# Nanobody design against a G-D-S-L family lipolytic protein

This site on a G-D-S-L family lipolytic protein from Acetobacteraceae poses a problem of mixed chemistry. Tryptophan, methionine and leucine side chains lie among charged residues, beside a polar cluster of serine, asparagine and histidine. A binder has to cover nonpolar surface while compensating the polar groups that it takes out of water.

Target sequence: MSHFPRLTRLLQAGSSVKICLFGSSTVEGIGASAPENGLCPVVERTLQPFMPNGVTIINRGIGGNGAEEMHARLQEVIDDRADLVIWQGGTNDVWKEKPVSSFIDQTRDDLESLRRADGCDLGMIGPQWCRMMEELPNFPAFRDAVPALATEMNIPFFNRYALMKSWCAEYDMTREALSPDGLHLGDFGYKLLGEAVARWIVELTGI

Starting nanobody (VHH): QVQLVESGGGLVQPGRSLRLSCAASGYTFGDEAYAWYRQAPGKQRELVASIVGSGYTLYADSVKGRFTISRDNGKNTVYLQMNSLKPEDTAVYYCNVFDTNYWGQGTQVTVSS

In silico complex, binder last:
Amino acid sequence: MSHFPRLTRLLQAGSSVKICLFGSSTVEGIGASAPENGLCPVVERTLQPFMPNGVTIINRGIGGNGAEEMHARLQEVIDDRADLVIWQGGTNDVWKEKPVSSFIDQTRDDLESLRRADGCDLGMIGPQWCRMMEELPNFPAFRDAVPALATEMNIPFFNRYALMKSWCAEYDMTREALSPDGLHLGDFGYKLLGEAVARWIVELTGI
Amino acid sequence: QVQLVESGGGLVQPGRSLRLSCAASGYTFGDEAYAWYRQAPGKQRELVASIVGSGYTLYADSVKGRFTISRDNGKNTVYLQMNSLKPEDTAVYYCNVFDTNYWGQGTQVTVSS
Repeated sequence: MSHFPRLTRLLQAGSSVKICLFGSSTVEGIGASAPENGLCPVVERTLQPFMPNGVTIINRGIGGNGAEEMHARLQEVIDDRADLVIWQGGTNDVWKEKPVSSFIDQTRDDLESLRRADGCDLGMIGPQWCRMMEELPNFPAFRDAVPALATEMNIPFFNRYALMKSWCAEYDMTREALSPDGLHLGDFGYKLLGEAVARWIVELTGI
Repeated sequence: QVQLVESGGGLVQPGRSLRLSCAASGYTFGDEAYAWYRQAPGKQRELVASIVGSGYTLYADSVKGRFTISRDNGKNTVYLQMNSLKPEDTAVYYCNVFDTNYWGQGTQVTVSS
């Protein structure tokens, strides 16, 4: 069963919780009109009613990072001592044309190191649906390999790709309106994504 | 730190051409990709063109067929050839290391009669 047992125990005990989002431009909030409209603040605000004893979101997003760059700063994520780390990555490895096996091997090693170091819960956010990724021929291999790794490691997986595709019909908008530069979300997309990620966290804790 | 320096902007008449250059220097995160963005007054910044390591390019529909992005890996320089310029191309043009917060300071392009 893919749940967040540490987070659940802390919430049942009435403790505050610390959640780290570890990733690239999505986590950093690139494309938002102001920092408060990025992914991390939206997740935090959405979680607050469900976590009345306190929730802190640590933003560990750096745009341009592939698996190699994320590995280089893994120790600072470990040092955060978060109760849950949500990984997001893979976009830059696609167009850097990294072998998918190298990306997956490094990501597996890093997620194992996080789990081993502090026993934190882990989650994974899959790659985005956007014009840039859809036009890159090697993207499907990464899109499919991330959920496969999540299954292999028994880590909960957030299918961002499928969700983003559904928004166009639901909100009567185009892919280009959702990601105006063909890659990054704007404020509305971050609101939708952050609210969905927060609900996913709540569902997996059973609160 | 990566530094990006744009050049080649200016005032031109409609139908004319300009070539923008972006010289990149400093540390990068492996194989570089670059993008040109533009921002007109009162509008959101928009992607104009991008080029990734193997030469795959992406263009905004509004510039497709008129603009060409290219790079010279030996000079670590990215170009934007802008042909058949229109008044609606008037904007500040920014060079960007793709999917990062590394931006140049911008170069003004003004297309007017």

All structures here are computed, and every effect on binding is a prediction rather than a measurement. Residues are numbered sequentially along each chain, not by an antibody scheme. Mutations are always in the binder, and each candidate is built on and compared with the current lead, initially the starting nanobody.

## 1. Leu58His+Asp99Leu

In the binder's CDR2, Leu58 rests against target Arg131. In CDR3, Asp99 hydrogen-bonds to target Ser25, Asn92 and His184, pairs backbone to backbone with Gly64, and touches Leu183.

Predicted binding is greatly reduced, and the candidate cannot be placed reliably on the target. Leucine cannot supply the hydrogen bonds of a carboxylate, which is a plausible cause, although His58 may contribute.

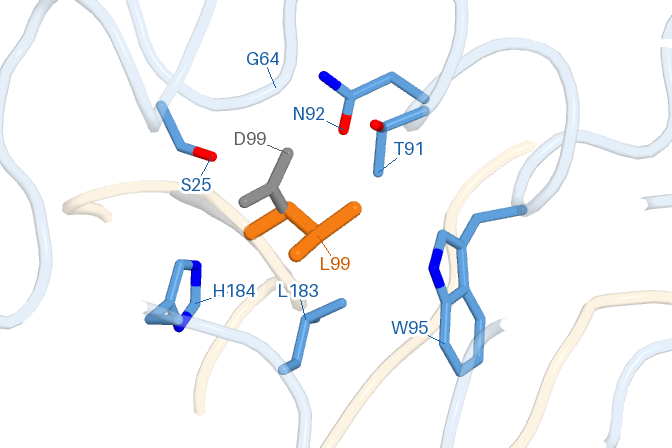
Asp99Leu is shown with the old side chain in gray, the new one in orange, and target residues, including Ser25, Asn92 and His184, in blue. The close-ups each come from a single predicted structure, whose polar contacts are dashed; only those that persist from model to model count as bonds in the text.

## 2. Ser54Tyr+Asp99Tyr

Tyrosine replaces both Ser54, a CDR2 residue lying against target Glu97, and Asp99 at the target's polar cluster.

The pair leaves predicted binding reduced, with no dependable model of the complex. A bulky, neutral ring may suit the cluster poorly, but its effect cannot be separated from that of Tyr54.

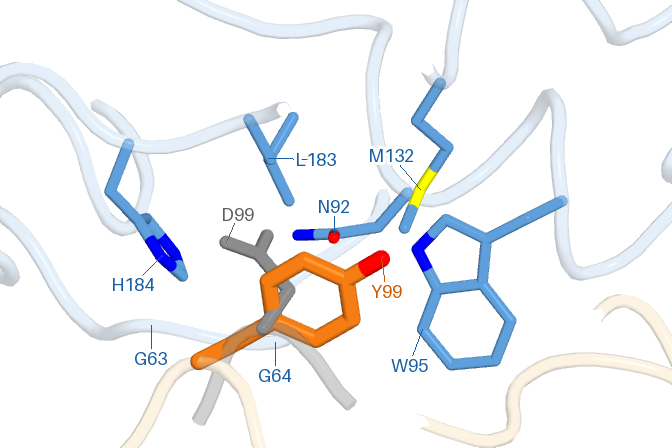
Asp99Tyr is shown with target Gly64, Asn92, Trp95 and His184.

## 3. Ser54Thr+Leu58Tyr+Tyr59Trp+Asn101Thr

In the current lead, Ser54 contacts target Glu97, while Leu58 leans on target Arg131 and Tyr59 grazes it. Asn101 in CDR3 hydrogen-bonds to target Glu28.

Predicted binding is essentially unchanged, so the starting design stays. Tyr58 hydrogen-bonds to target Arg131 and lies against it and Glu135, and Trp59 makes a backbone hydrogen bond with the same arginine. Thr54 only brushes target Glu97, and Thr101 trades the bond to target Glu28 for contact with Ile30. Gains and losses may cancel.

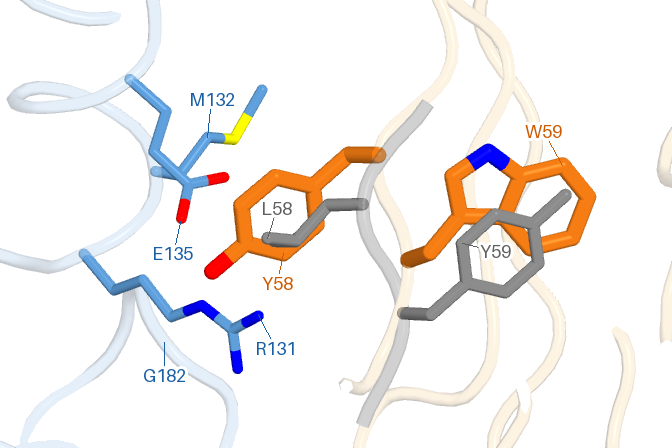
Leu58Tyr+Tyr59Trp is shown beside target Arg131, Met132 and Glu135.

## 4. Asp31Ile

Asp31, in CDR1, makes only marginal contact with target Lys96. The mutation swaps its acid for a branched hydrocarbon.

Predicted binding is improved, and this candidate becomes the current lead. Ile31 has no persistent partner on the target, so the contacts do not explain the gain.

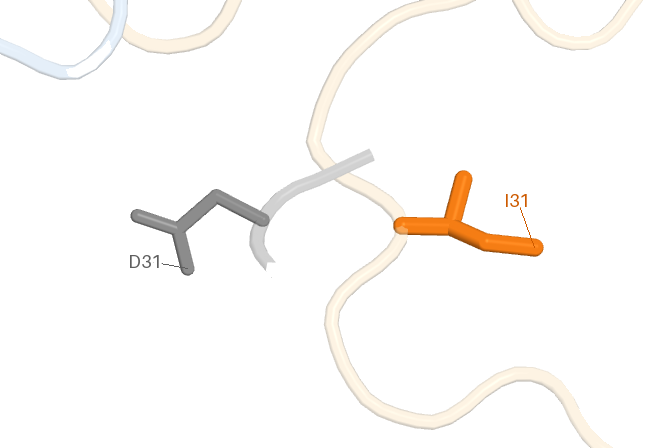
Asp31Ile is shown with the old binder overlaid on the new pose and no target residue near enough to draw.

## 5. Val52Ala+Ser54Asn

Both positions belong to CDR2, where Val52 sits against target Trp95 and Ser54 now just reaches target Glu97.

Here predicted binding is sharply reduced. Asn54 makes fuller contact with target Glu97, but Ala52 only skims target Trp95 and Met132. Lost hydrophobic cover on the indole is a reasonable explanation, though neither mutation is tested alone.

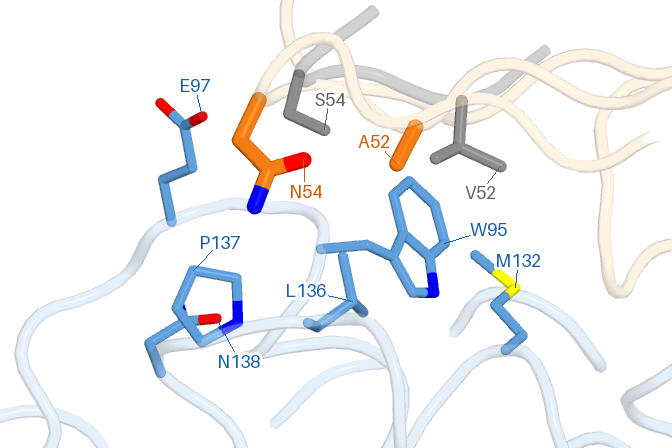
Val52Ala+Ser54Asn is shown near target Trp95, Glu97 and Met132.

## 6. Tyr56His

Tyr56 in CDR2 lies across target Met132, Glu135 and Leu136 and hydrogen-bonds to Glu135.

With histidine, predicted binding is reduced. His56 still meets target Glu135 and Leu136 but loses the hydrogen bond and the Met132 contact. In this pose, the shorter ring probably cannot serve both the nonpolar patch and the acid beside it.

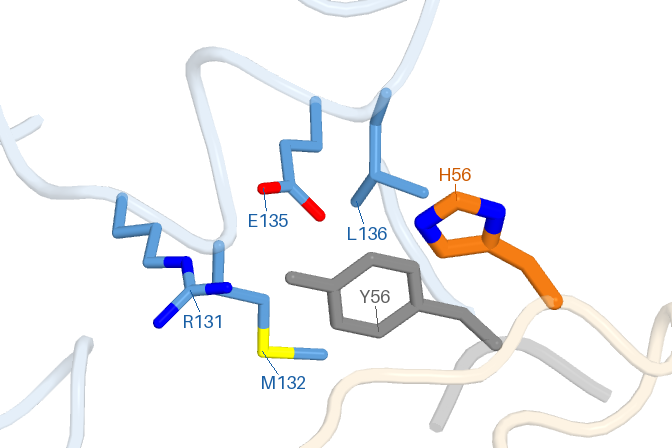
Tyr56His is shown with target Met132, Glu135 and Leu136.

## 7. Ile31Asp+Ser54Pro+Tyr56Phe+Phe98Trp

Ile31 has no regular partner, Ser54 grazes target Glu97, and Tyr56 bonds to target Glu135 while covering Met132 and Leu136. Phe98 in CDR3 rests on target Met132 and Leu183.

Together these mutations leave predicted binding greatly reduced. Phe56 loses the target Glu135 bond and the Met132 contact, whereas Trp98 keeps its predecessor's partners. Pro54 meets target Glu97, and binder Glu32 settles against target Trp95, which Asp31 brushes. Undoing Asp31Ile and removing the Tyr56 hydroxyl may both cost something, but the shares are unresolved.

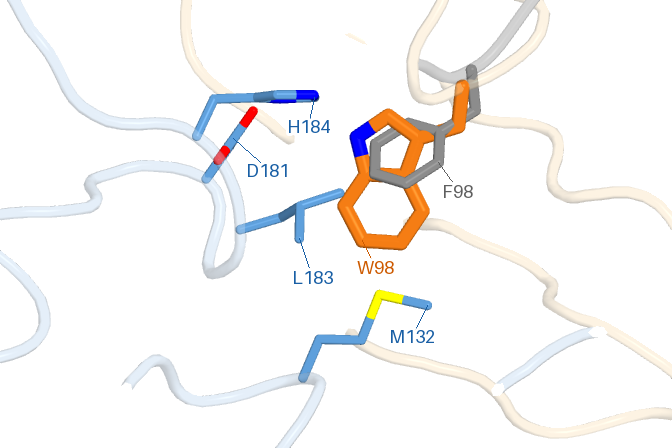
Phe98Trp is shown with target Met132, Asp181, Leu183 and His184.

## 8. Leu58Tyr+Asp99Asn

Leu58 contacts target Arg131. Asp99 bonds to the target's polar cluster and Gly64 backbone, and lies along Gly63 and Gly64.

Predicted binding is severely reduced, and no reliable bound arrangement emerges. Tyr58 is tolerated in candidate 3, so suspicion falls on the lost charge at position 99, although this pair does not isolate it.

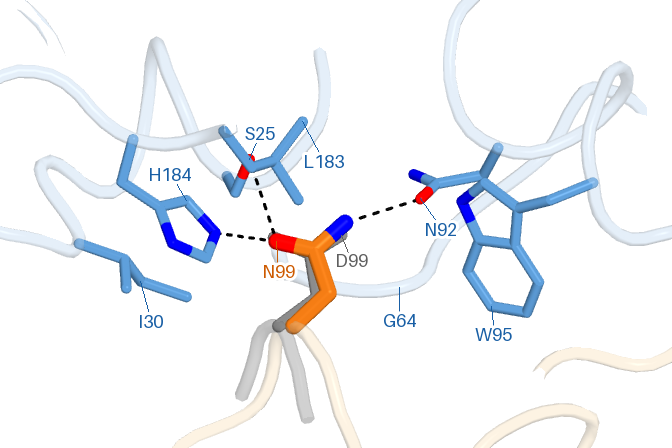
Asp99Asn is shown among target Ser25, Gly64, Asn92 and His184.

## 9. Gly30Ser

Gly30 in CDR1 has no lasting contact with the target. Serine adds a small polar side chain and restricts the backbone.

The mutation leaves predicted binding about unchanged and is not kept. Ser30 also finds no steady partner, which fits a position outside the interface.

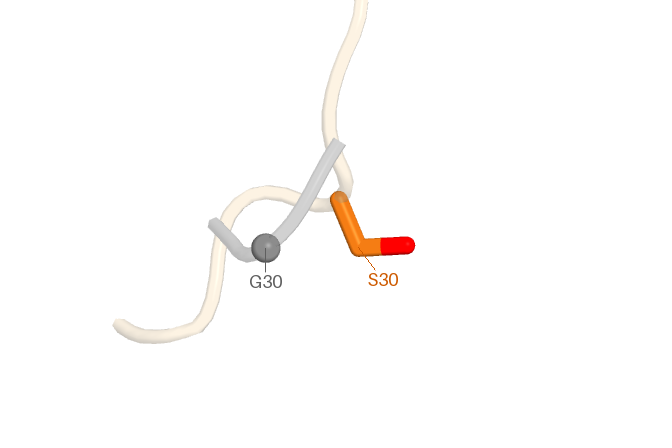
Gly30Ser is shown with no target residue close enough to appear.

## 10. Tyr56Asn+Leu58Ile

Tyr56 covers target Met132 and Leu136 and bonds to Glu135, while nearby binder Leu58 touches target Arg131.

For this candidate, predicted binding is reduced. Asn56 hydrogen-bonds to target Glu97, with which binder Ser54 gains a backbone bond. Ile58 moves onto target Met132 and Leu136, and binder Leu47 also reaches that methionine. In CDR3, Asp99 leaves target Gly63, and Asn101 exchanges its bond to target Glu28 for contact with Ile30. The new contacts apparently do not repay those lost.

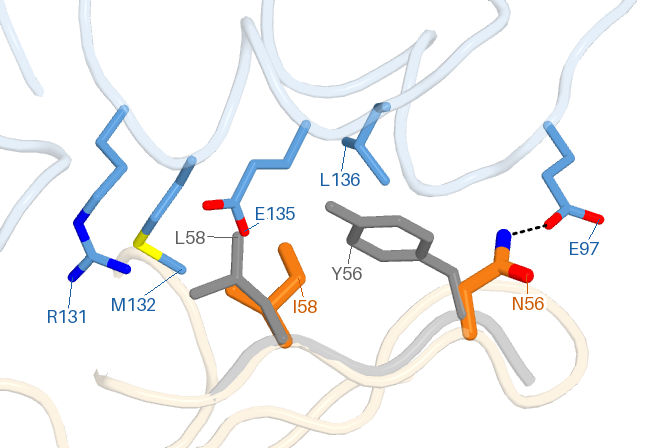
Tyr56Asn+Leu58Ile is shown near target Glu97, Met132, Glu135 and Leu136, with the old binder overlaid on the new pose.

## 11. Ser50Thr+Ser54Arg+Tyr56Val+Leu58Tyr

All these positions are in CDR2. Ser50 lightly touches target Met132, and Ser54 target Glu97. Tyr56 occupies the target's Met132, Glu135 and Leu136 patch, and Leu58 meets target Arg131.

Predicted binding is improved, and the whole set passes into the current lead. The pose shifts: Tyr58 now covers target Met132 and Leu136 and hydrogen-bonds to Glu135, while Val56 lies against target Glu97. Thr50 remains marginal, and Arg54 has no stable partner.

Binder Glu32 gains a salt bridge to target Lys96, and framework Gln44 reaches target Pro180. Binder Tyr37 loses its hydrogen bond to target Asp181, binder Leu47 comes away from that aspartate, and binder Lys64 is no longer near the like charge of target Arg131. Tyr58 seems to inherit the job of Tyr56 in a pose with better charge pairing, but the gain belongs to the set.

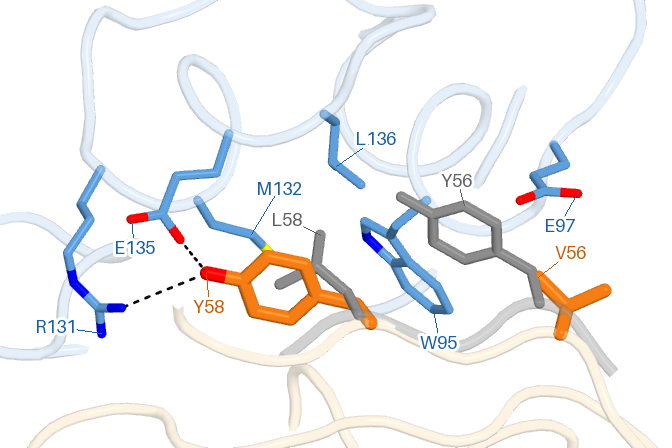
Tyr56Val+Leu58Tyr is shown near target Glu97, Met132, Glu135 and Leu136, with the old binder superimposed on the new pose.

## 12. Asp99Asn

In the shifted pose, Asp99 still hydrogen-bonds to target Ser25, Asn92, His184 and the Gly64 backbone. Asparagine offers a similar shape without the charge.

Predicted binding is greatly reduced. Asn99 keeps hydrogen bonds to the same residues and now lies against target Trp95, Leu183 and His184, which suggests that the charge itself matters. An anion is generally a stronger acceptor than an amide. Indirect changes may contribute, including loss of the salt bridge between binder Glu32 and target Lys96.

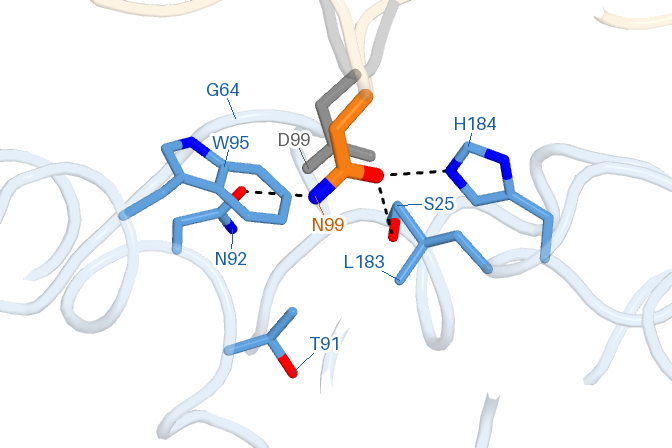
Asp99Asn is shown with target Ser25, Asn92, Trp95, Leu183 and His184.

## 13. Gly30Ser+Asp99Glu

Gly30 still lacks a target partner, and Asp99 sits in the target's polar cluster alongside Gly63 and Gly64. Glutamate lengthens that side chain by a methylene.

With this pair, predicted binding is greatly improved, and both mutations join the current lead. Glu99 lies against target Gly63, Gly64 and His184, retaining a hydrogen bond only to His184. Ser30 makes no steady contact and is neutral alone in candidate 9, which points to Glu99, though that comparison uses an earlier lead. The longer side chain may place its charge more comfortably, but the contacts alone do not explain so large a gain.

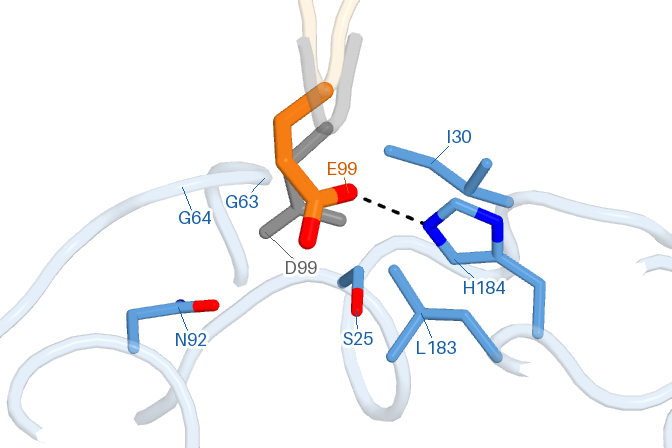
Asp99Glu is shown with target Ser25, Gly63, Gly64, Asn92 and His184.

## 14. Phe98Asn

Phe98 now nestles among target Trp95, Met132 and Leu183. The mutation puts a small amide in place of its ring.

Predicted binding is drastically reduced, and the complex cannot be modeled with confidence. Asparagine is probably too small and polar to fill this hydrophobic space.

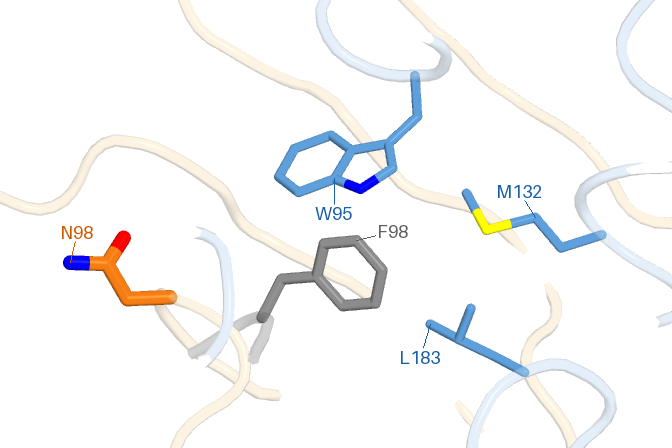
Phe98Asn is shown with target Trp95, Met132 and Leu183, with the variant overlaid on the earlier design's pose.

## 15. Val56Phe

Val56 rests against target Glu97. Phenylalanine returns an aromatic ring to this CDR2 position.

This leaves predicted binding strongly reduced, even though Phe56 reaches target Trp95 and Leu136 as well as Glu97. Binder Asp61 loses a backbone hydrogen bond with target Glu135, and binder Glu99 gives up target Gly63 while gaining Trp95. Rings at both 56 and 58 are tolerated in candidate 3, so the bulk may specifically disturb the shifted pose.

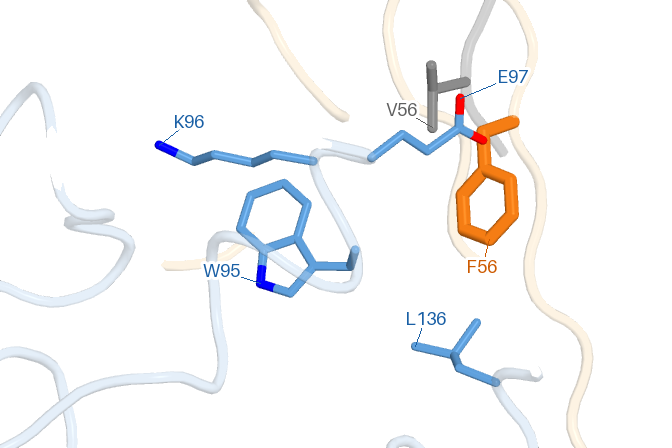
Val56Phe is shown beside target Trp95, Lys96, Glu97 and Leu136.

## 16. Val52Ile+Tyr58Lys+Tyr59Trp+Phe98Tyr

Val52 contacts target Trp95, and Phe98 contacts target Trp95, Met132 and Leu183. Tyr58 hydrogen-bonds to target Arg131 and Glu135 while covering Met132 and Leu136. Binder Tyr59 just brushes target Glu135.

Predicted binding is greatly reduced, with no trustworthy pose to inspect. Lys58 removes a ring and may bring positive charge near target Arg131, while Tyr98 adds a hydroxyl in nonpolar surroundings. Either could matter, as could the other mutations.

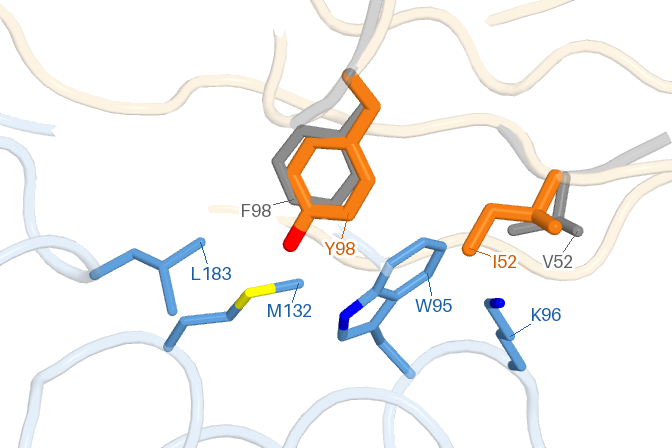
Val52Ile+Phe98Tyr is shown near target Trp95, Met132 and Leu183, with the variant superimposed on the earlier design's pose.

## The resulting design

Candidate 13 is the best overall, with predicted binding greatly improved over the start and a confidently modeled interface. It carries Gly30Ser+Asp31Ile+Ser50Thr+Ser54Arg+Tyr56Val+Leu58Tyr+Asp99Glu.

Final sequence: QVQLVESGGGLVQPGRSLRLSCAASGYTFSIEAYAWYRQAPGKQRELVATIVGRGVTYYADSVKGRFTISRDNGKNTVYLQMNSLKPEDTAVYYCNVFETNYWGQGTQVTVSS

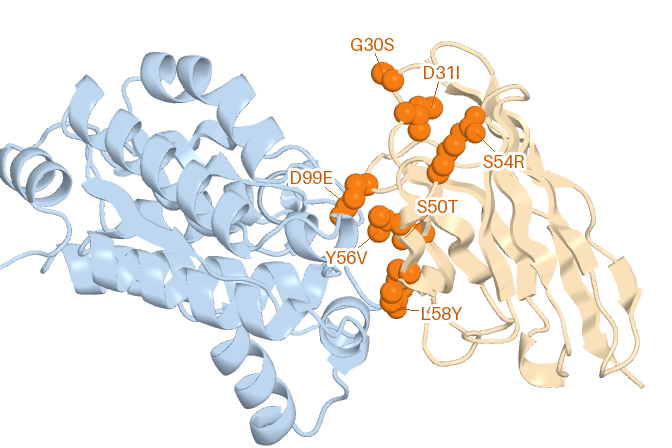
The final complex is shown with the target in pale blue, the binder in pale orange, and side chains that differ from the start as orange spheres.

## What this target wants

The predictions favor an aromatic residue followed by an acid in CDR3. Phe98 fills the space among target Trp95, Met132 and Leu183. Position 99 needs a carboxylate beside target His184, Gly63 and Gly64, with glutamate in the best design.

In CDR2, they favor Val52 against target Trp95 and a tyrosine that covers target Met132 and Leu136 while bonding to Glu135. That tyrosine can come from position 56 or 58, and the preferred arrangement pairs Tyr58 with a compact Val56. Framework residues complete the interface: Tyr37, Gln44 and Leu47 lie along target Pro180 and Asp181, and binder Asp61 meets target Glu135 despite their like charges. Isoleucine is favored over aspartate at binder position 31, for no evident structural reason.

The predictions argue against a neutral residue at 99, a small polar one at 98, and phenylalanine at 56 once Tyr58 holds the patch. Less directly, they discourage shrinking Val52. Charge and fit appear to be better guides here than added contacts or preserved hydrogen bonds.